# Designing a minibinder against a hemerythrin domain

A tyrosine, its aromatic ring tipped with a hydroxyl, offers a binder both a surface to rest on and a hydrogen-bond partner. One sits among leucines and a histidine at this site on the target, a hemerythrin domain-containing protein from Mycolicibacterium. All structures and outcomes here come from computation, not from experiment.

Target sequence: MPLLRDYIAEHERAVDHGREAVRALDRGELDAARQLVAAMFEELRSHWQGEENGLFAVMHDDDLYAEHIDPLVAEHRELAAFLEVVDLSDPDDQKRLRAEIEELYMHIAKEEDGLFPAALTALDGADWDAAMAGWQAAHPGREMIR

Starting binder, 85 residues: SDDELEEQKDQMERLIEALLRKVPDDDEARKLLELFREQFDNVDDPDDLEEIKKELARFILEYFFGPDDDDGDGTTSILKFFLKQ

Folding the sequences together gives this model.
């Protein structure tokens, strides 16, 4: 399952950066936290593009999956909008960042415990080929995990 | 073909094992997953197999789609467990 291994690795890297950003905030290290948030956001941008143009696009043709995918994409947009403008010198933005990272854990769980397992039952080889092509377009030059 | 059918049955068995790891011992969902396992074991028509797979996908999305108390604590996801088998 090459494509799903890549999505999971992307999730793990994003979550690791997010956890470390919160730890840096706890220590009062704002410049470190800013760098970690920027790294998290850079990973998430390509990851979301790989999902939305890959697996999500393939599954969206069926209304059952579309009704679960559309809220996930809305969550992508909400987190992206916040991360574009986050100012960690503002205590309200620090508080919101912590809440958004908790929401990211829940978002990932919907994918890894719900949507991705459902894809294993629903998709055939041609569907996987199309999803992998969408992922590759979002990650030019990157090799899939085997 | 018969080989493709058996490969899909084996894959669905592995998935059911992964799903069961997230279901509490006293949850009625365990009985439903065992019924799916029996349906896969008994199916011999590819079109019927695809219908059972769609029913399982619907169950997964209804039962597992969403956080529970274990989501943020480092518990291995269904997908991570499936991929390690």
């Amino acid at each position: 399952m090459p494509l799903l291994r890549d999505y999971i690795a992307e999730h793990e890297r994003a979550v690791d950066h997010g956890r470390e950003a919160v730890r840096a905030l706890d220590r009062g290290e704002l410049d470190a936290a800013r760098q970690l948030v920027a790294a998290m956001f850079e990973e998430l941008r390509s990851h979301w593009q790989g999902e939305e143009n890959g697996l999500f696009a393939v599954m969206h043709d069926d209304d059952l999956y579309a009704e679960h995918i559309d809220p996930l994409v809305a969550e992508h947009r909400e987190l992206a909008a916040f991360l574009e403008v986050v100012d960690l010198s503002d205590p309200d933005d620090q508080k919101r960042l912590r809440a958004e990272i908790e929401e990211l854990y829940m978002h990932i769980a919907k994918e890894e415990d719900g949507l991705f397992p459902a894809a294993l039952t629903a998709l055939d080889g041609a569907d996987w080929d199309a999803a992998m092509a969408g992922w590759q377009a979002a990650h030019p030059g990157r090799e899939m995990i085997r | 073909s018969d080989d493709e059918l058996e490969e899909q049955k084996d894959q669905m068995e592995r998935l059911i094992e992964a799903l069961l790891r997230k279901v509490p011992d006293d949850d009625e969902a365990r009985k439903l997953l065992e019924l799916f396992r029996e349906q896969f074991d008994n199916v011999d028509d590819p079109d019927d197999l695809e219908e059972i797979k769609k029913e399982l996908a619907r169950f997964i999305l209804e039962y597992f789609f969403g956080p529970d108390d274990d989501d943020g604590d480092g518990t291995t996801s269904i997908l991570k467990f499936f991929l390690k088998q």

That tyrosine is the target's Tyr65. The binder's helix 3 lies against it and reaches across to the target helix carrying Asp113, Pro117 and Thr121. Binder helix 1 also meets that helix, while helix 4 extends toward the target's N-terminus. Every change is made in the binder, and each candidate is built on and compared with the running best.

## Around the target's Leu120 and Thr121

If methionine 12 were changed to tryptophan and phenylalanine 82 to methionine, would the binder lose grip on the target?

Prediction: Yes, its grip would loosen, so the starting design stays. Trp12 in helix 1 still touches target Thr121, and Met82 in helix 4 still meets target Leu120. However, binder Leu15 leaves Leu120, and binder Leu79 loses its backbone hydrogen bond to target Glu112. A bulkier ring at one position or a more flexible chain at the other may unsettle these neighbours.

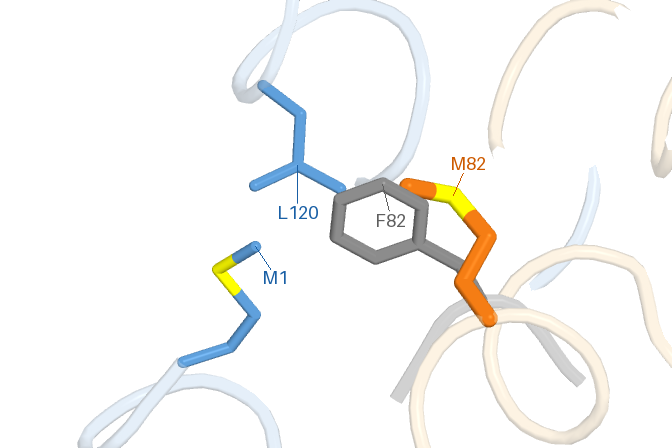
Phenylalanine 82 to methionine near target Met1 and Leu120, with the old side chain gray, the new one orange and target residues blue. These views use one predicted model apiece and draw its polar contacts as dashes; a bond that most other predictions lack is treated as absent in the text.

Does changing alanine 57 to serine and leucine 83 to glycine enhance predicted affinity?

Prediction: Yes, it is enhanced, and this becomes the running best. In helix 3, Ala57 rests against target Tyr65 and Ala118. Serine keeps the Tyr65 contact and hydrogen-bonds to both Tyr65 and Thr121, adding polar partners with little extra bulk. Gly83 gives up leucine's contacts with target Met1 and Arg5, and the binder shifts. Serine is the likelier source of the gain, though it is not tested alone.

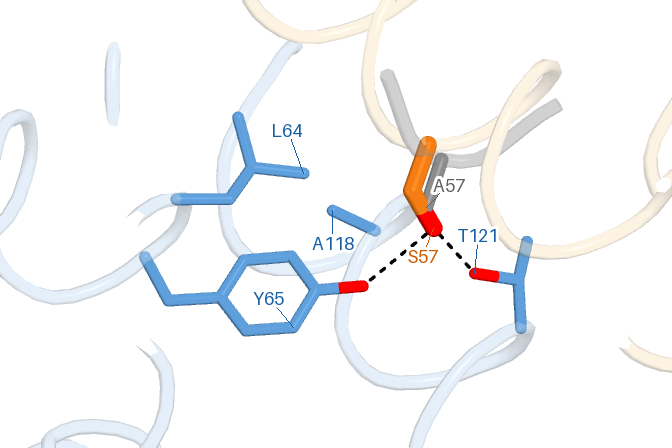
Alanine 57 to serine among target Leu64, Tyr65, Ala118 and Thr121.

## The middle of the binder's helix 3

Does changing lysine 54 to phenylalanine and leucine 61 to proline weaken or strengthen binding?

Prediction: It weakens binding greatly, and both changes are dropped. Phe54 cannot keep lysine's salt bridge to target Asp62 and only grazes Thr121. Leu61 nestles among target Leu64, Tyr65, His68, Leu115 and Ala118, whereas proline reaches just Leu64 and Tyr65. Proline also lacks the backbone hydrogen a helix needs, which may contribute to the binder's shifted position.

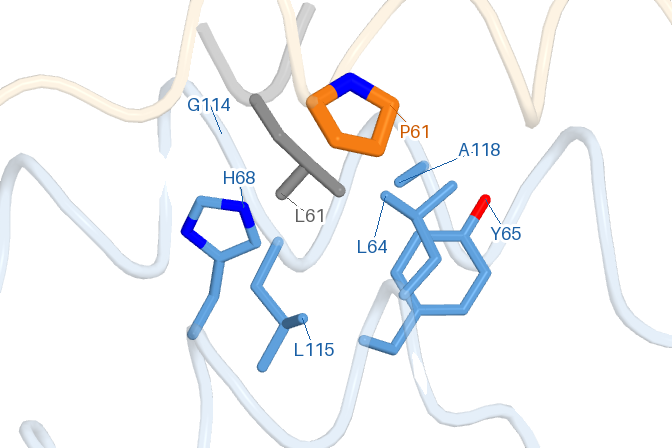
Leucine 61 to proline beside target Leu64, Tyr65, His68, Leu115 and Ala118.

Is the binder improved by changing isoleucine 60 to tyrosine and phenylalanine 64 to methionine?

Prediction: It appears not; binding worsens sharply and the pair is set aside. In the running best, Ile60 lies on target Gly114 and Pro117, and Phe64 covers Asp113 and Gly114. Having no side chain, glycine lets these residues approach the target helix closely. The candidate yields no reliable bound structure, so crowding by tyrosine and loss of the flat phenylalanine ring are only possible explanations.

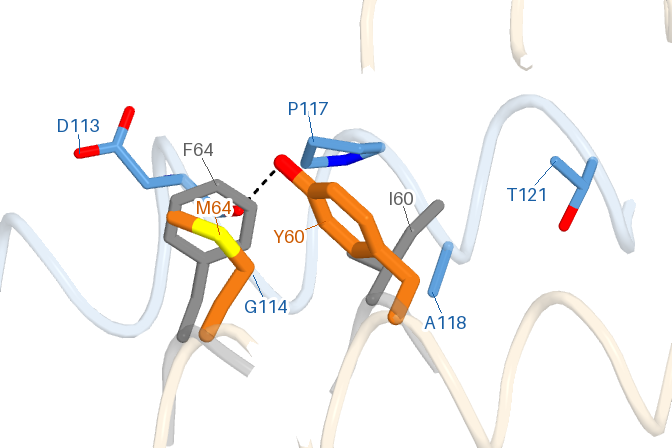
Isoleucine 60 to tyrosine and phenylalanine 64 to methionine near target Asp113, Gly114 and Pro117.

Does changing leucine 15 to isoleucine and leucine 61 to glutamate disrupt association with the target?

Prediction: Yes, severely, and the running best stands. No bound arrangement can be modelled with confidence. Leu15 in helix 1 normally touches target Pro117, and isoleucine keeps its hydrophobic character. Glutamate is the more drastic change, since it would put a charge into the largely nonpolar pocket that holds Leu61, probably at a high cost in lost hydration.

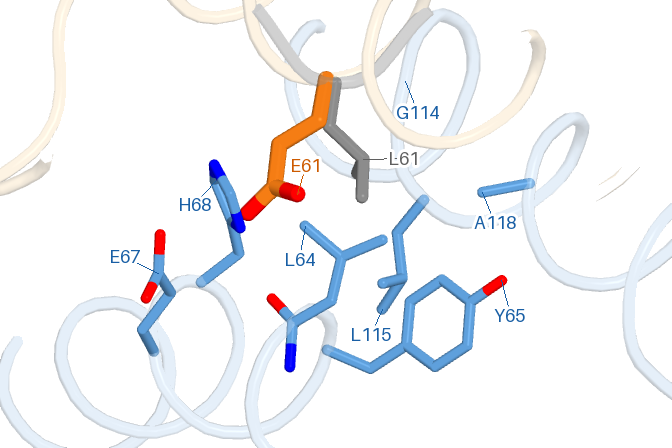
Leucine 61 to glutamate, laid onto the earlier design's pose, near target Leu64, Tyr65, His68 and Leu115.

Would the binder lose grip with leucine 15 to tyrosine, lysine 53 to aspartate and leucine 61 to phenylalanine?

Prediction: Yes, its grip would loosen greatly, so none is kept. Its placement on the target is uncertain. Lys53 ordinarily lies along target Thr121 and hydrogen-bonds to its backbone, which a short, acidic aspartate is poorly equipped to do. Rings at 15 and 61 may also be too large for the spaces leucine fills. The effects cannot be separated.

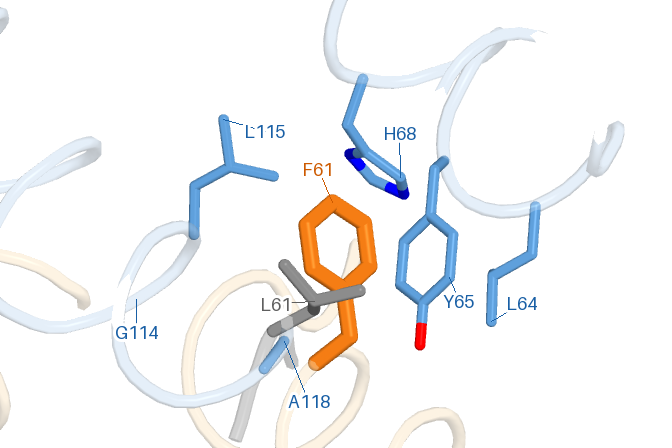
Leucine 61 to phenylalanine among target Leu64, Tyr65, His68, Leu115 and Ala118.

Does changing lysine 22 to histidine and isoleucine 60 to leucine raise predicted affinity over the running best?

Prediction: No, it is greatly diminished, and both are discarded. Lys22 in helix 1 forms a salt bridge with target Asp113, and histidine is shorter and usually uncharged. Leucine matches isoleucine in size but branches farther from the backbone, so it may sit differently on target Gly114 and Pro117. With no trustworthy model of the complex, either could be responsible.

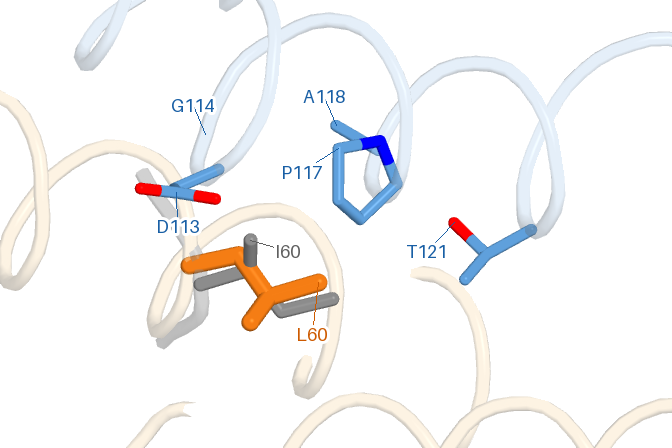
Isoleucine 60 to leucine near target Gly114, Pro117 and Ala118.

Do methionine 12 to leucine, arginine 58 to alanine and phenylalanine 65 to tyrosine together weaken or strengthen binding?

Prediction: They weaken it and are not carried forward. Leu12 keeps the contact with target Thr121, but Ala58 hardly reaches target Leu64, where arginine's long chain rests. The binder's new Tyr65 hydrogen-bonds to the backbone of target His68, yet loses phenylalanine's contacts with Leu72, Gly114 and Leu115. Binder Phe64 also leaves the target. The new bond and some added packing elsewhere apparently fail to repay these losses.

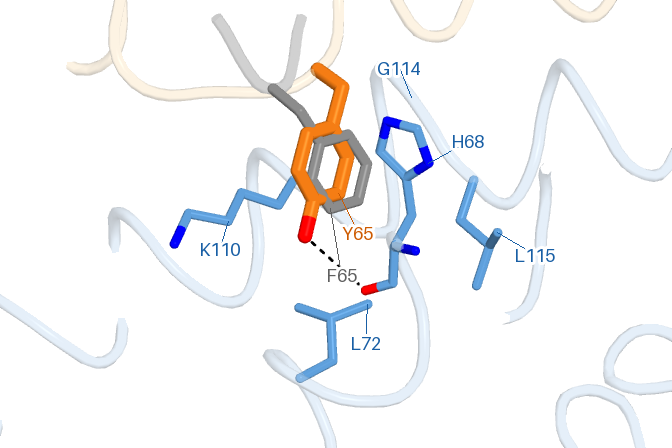
Phenylalanine 65 to tyrosine beside target His68, Leu72, Lys110, Gly114 and Leu115.

## Around the target's Asp62 and Tyr65

Is the binder improved by changing lysine 54 to arginine and serine 57 to arginine?

Prediction: It appears not; binding is much worse, and the running best is unchanged. Arg57 keeps hydrogen bonds to target Tyr65 and Thr121 and adds contact with Ala118 and Ala122. But the binder shifts: Arg54 finds no stable partner in place of target Asp62, and binder Met12 leaves Thr121. A long side chain at 57 may gain its own contacts at the expense of others.

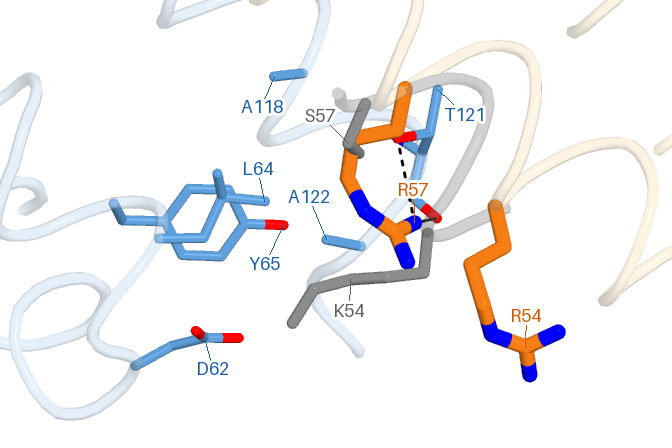
Serine 57 to arginine and lysine 54 to arginine near target Asp62, Tyr65 and Thr121.

Does changing lysine 22 to methionine and serine 57 to glutamate disrupt association?

Prediction: Yes, strongly, so neither is retained. Met22 touches target Asp113 but has no charge for a salt bridge. Glu57 still hydrogen-bonds to target Tyr65, but loses the bond to Thr121 and brings negative charge close to Asp62. Both changes plausibly make the binder a poorer match for this acidic surface.

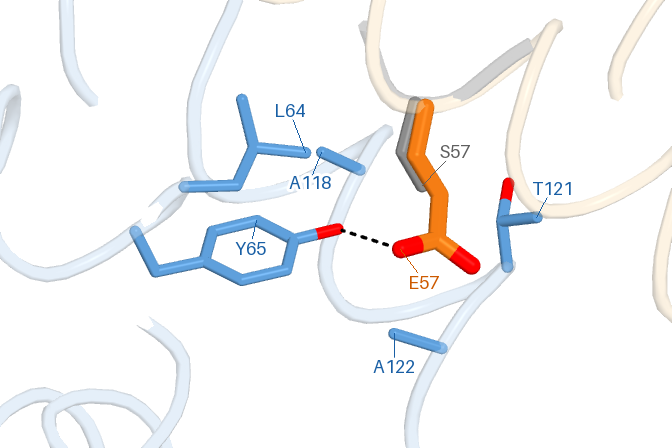
Serine 57 to glutamate among target Tyr65, Ala118, Thr121 and Ala122.

If lysine 54 were changed to arginine and aspartate 69 to glycine, would the binder lose grip?

Prediction: No, its grip would tighten, making this the new running best. With serine at 57, Arg54 keeps both the salt bridge to target Asp62 and the packing on Leu64. This points to Arg57 as the trouble in the earlier arginine pair. Loop position 69 has no lasting target contact either way. Less negative charge or a freer loop might help, but the contacts do not explain the gain.

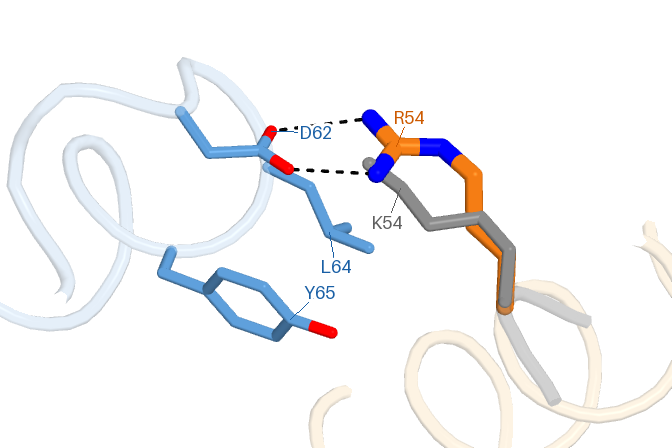
Lysine 54 to arginine beside target Asp62, Leu64 and Tyr65.

## Where helices 1 and 3 meet the target

Does changing methionine 12 to alanine and leucine 15 to valine enhance predicted affinity?

Prediction: No, it is comparable, and the running best stays. Ala12 no longer reaches target Thr121, while Val15 keeps Pro117 and adds Leu120. Binder Gln11 and Leu56 pick up contacts with Leu120 and Thr121 respectively, although Lys53 loses its hydrogen bond. This edge seems able to repack around smaller side chains.

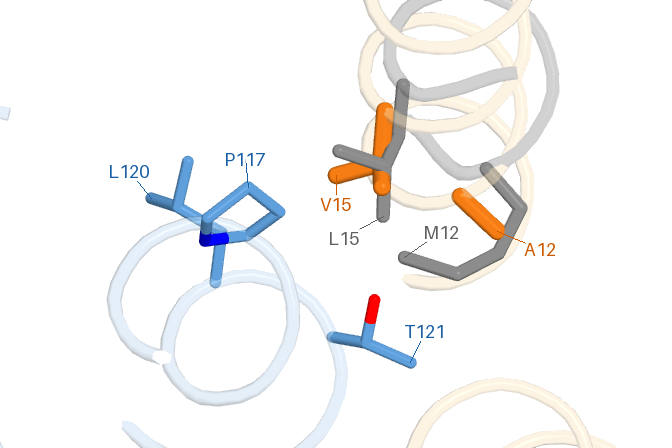
Leucine 15 to valine and methionine 12 to alanine near target Pro117, Leu120 and Thr121.

Does changing aspartate 25 to lysine and serine 57 to arginine weaken or strengthen binding?

Prediction: It weakens binding greatly, and the candidate is dropped. Loop position 25 stays clear of the target. Arg57 trades serine's hold on target Tyr65 for contacts with Ala118, Thr121 and Ala122. The binder shifts again, and its Leu15 leaves target Pro117. Both candidates with arginine at 57 fare badly, suggesting limited room there.

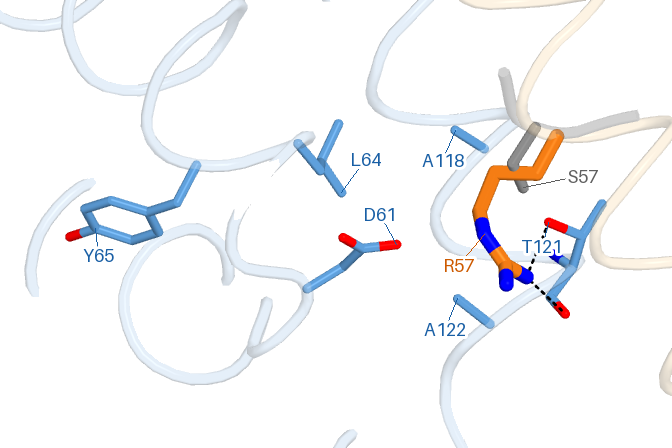
Serine 57 to arginine among target Tyr65, Ala118, Thr121 and Ala122.

Is the binder improved by changing methionine 12 to leucine and leucine 15 to tyrosine?

Prediction: It appears not; binding worsens markedly, and neither change is kept. Leu12 still meets target Thr121. Tyr15 gives up Pro117 and lies on target Leu120 and Thr121 instead. Its ring may be too large for a spot that accepts leucine or valine, although Leu12 also appears in an earlier weaker candidate and cannot be cleared.

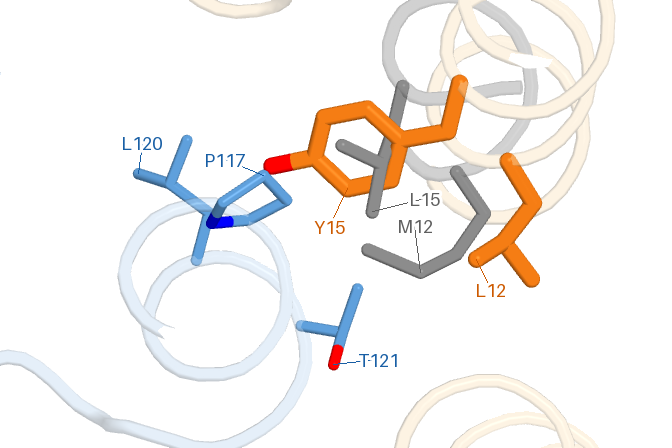
Leucine 15 to tyrosine and methionine 12 to leucine near target Pro117, Leu120 and Thr121.

Does changing lysine 22 to glutamate and serine 57 to glutamate disrupt association?

Prediction: Yes, association suffers, and the running best holds. Glu22 replaces the salt bridge to target Asp113 with like charges side by side. Glu57 again approaches target Asp62 and loses the Thr121 hydrogen bond, and the binder shifts. Repulsion is a reasonable inference, but the contacts do not explain why the loss is milder than with methionine at 22.

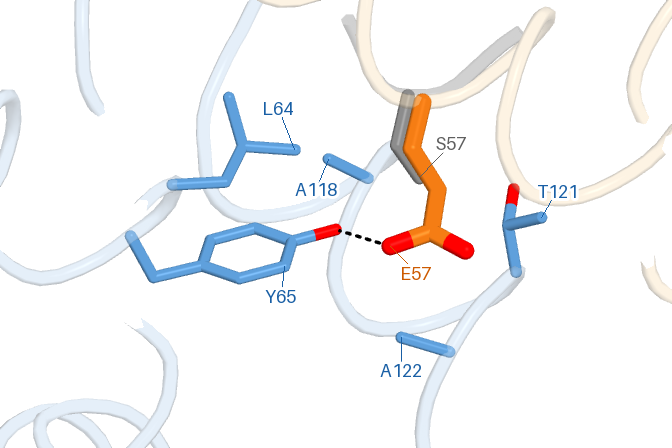
Serine 57 to glutamate beside target Leu64, Tyr65, Thr121 and Ala122.

## The binder's helix 4

Would the binder lose grip with glutamine 11 to lysine, isoleucine 78 to valine and glycine 83 to leucine?

Prediction: No, its grip would tighten, and all three enter the running best. None of the replaced residues holds the target steadily. Lys11 in helix 1 now packs against target Leu120 and hydrogen-bonds to its backbone. Val78 rests on target Asp113 and Pro117, with a backbone hydrogen bond to Asp113. The restored Leu83 meets target Met1 and Arg5, and binder Ser77 regains its bond to Glu112. Helix 4 seems better seated, though no single change can take the credit.

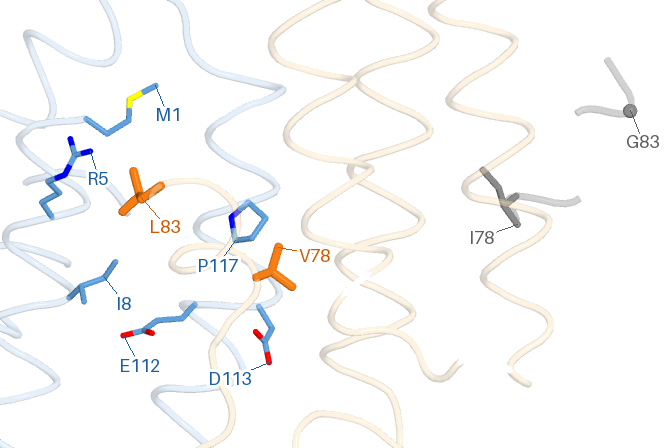
Isoleucine 78 to valine and glycine 83 to leucine, with the old binder laid onto the new pose, near target Met1, Arg5, Asp113 and Pro117.

Does changing leucine 79 to alanine and lysine 80 to glutamate enhance predicted affinity?

Prediction: Yes, it is enhanced, and both are kept. Ala79 loses leucine's contacts with target Leu4 and Ile8, but still touches Phe116 and keeps the backbone hydrogen bond to Glu112. Glu80 stays on Ile8 while exchanging salt bridges to target Glu12 and Glu112 for like-charge proximity, which alone should be unfavorable. Meanwhile, binder Leu83 gains contact with Leu4 and a backbone hydrogen bond to Arg5. Alanine may let the helix settle closer, but the contacts explain this result only partly.

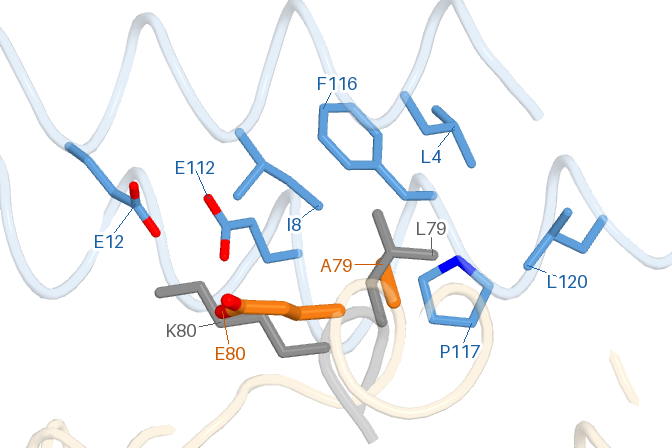
Leucine 79 to alanine and lysine 80 to glutamate near target Leu4, Ile8, Glu12, Glu112 and Phe116.

## The whole interface

This last candidate is the best overall, with a confidently modelled interface and far better predicted binding than the start. It carries Lys11, Arg54, Ser57, Gly69, Val78, Ala79 and Glu80, with Leu83 back in place.

Final binder: SDDELEEQKDKMERLIEALLRKVPDDDEARKLLELFREQFDNVDDPDDLEEIKRELSRFILEYFFGPDGDDGDGTTSVAEFFLKQ

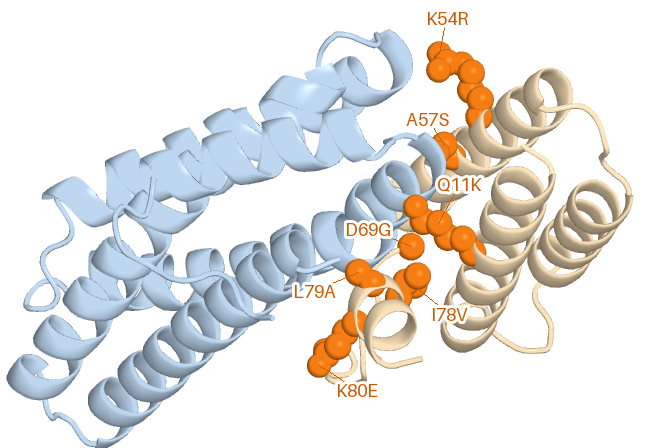
The final complex, with the target pale blue, the binder pale orange and side chains that differ from the start as orange spheres.

Because the changes come in groups, preferences at single positions are inferences. The predictions favor a hydrophobic centre on binder helix 3: Leu61 in the pocket beside target Tyr65 and Leu115, Ile60 and Phe64 over target Gly114, and Phe65 against target His68 and Leu72. Binder position 57 suits a small hydroxyl side chain that links target Tyr65 and Thr121.

Around that centre, they favor positive side chains at binder positions 22 and 54, facing target Asp113 and Asp62, and lysines at 11 and 53 that reach the target's backbone. Position 15 suits a modest aliphatic residue on target Pro117. Helix 4 does best with backbone hydrogen bonds to the target, valine at 78, alanine at 79, and leucine at 83 against the target's N-terminus.

The predictions argue against arginine or glutamate at binder position 57, proline, charge or a ring at 61, tyrosine at 15, and removing the positive charge at 22. They also caution against judging by salt bridges alone, since the best design gives up those at position 80.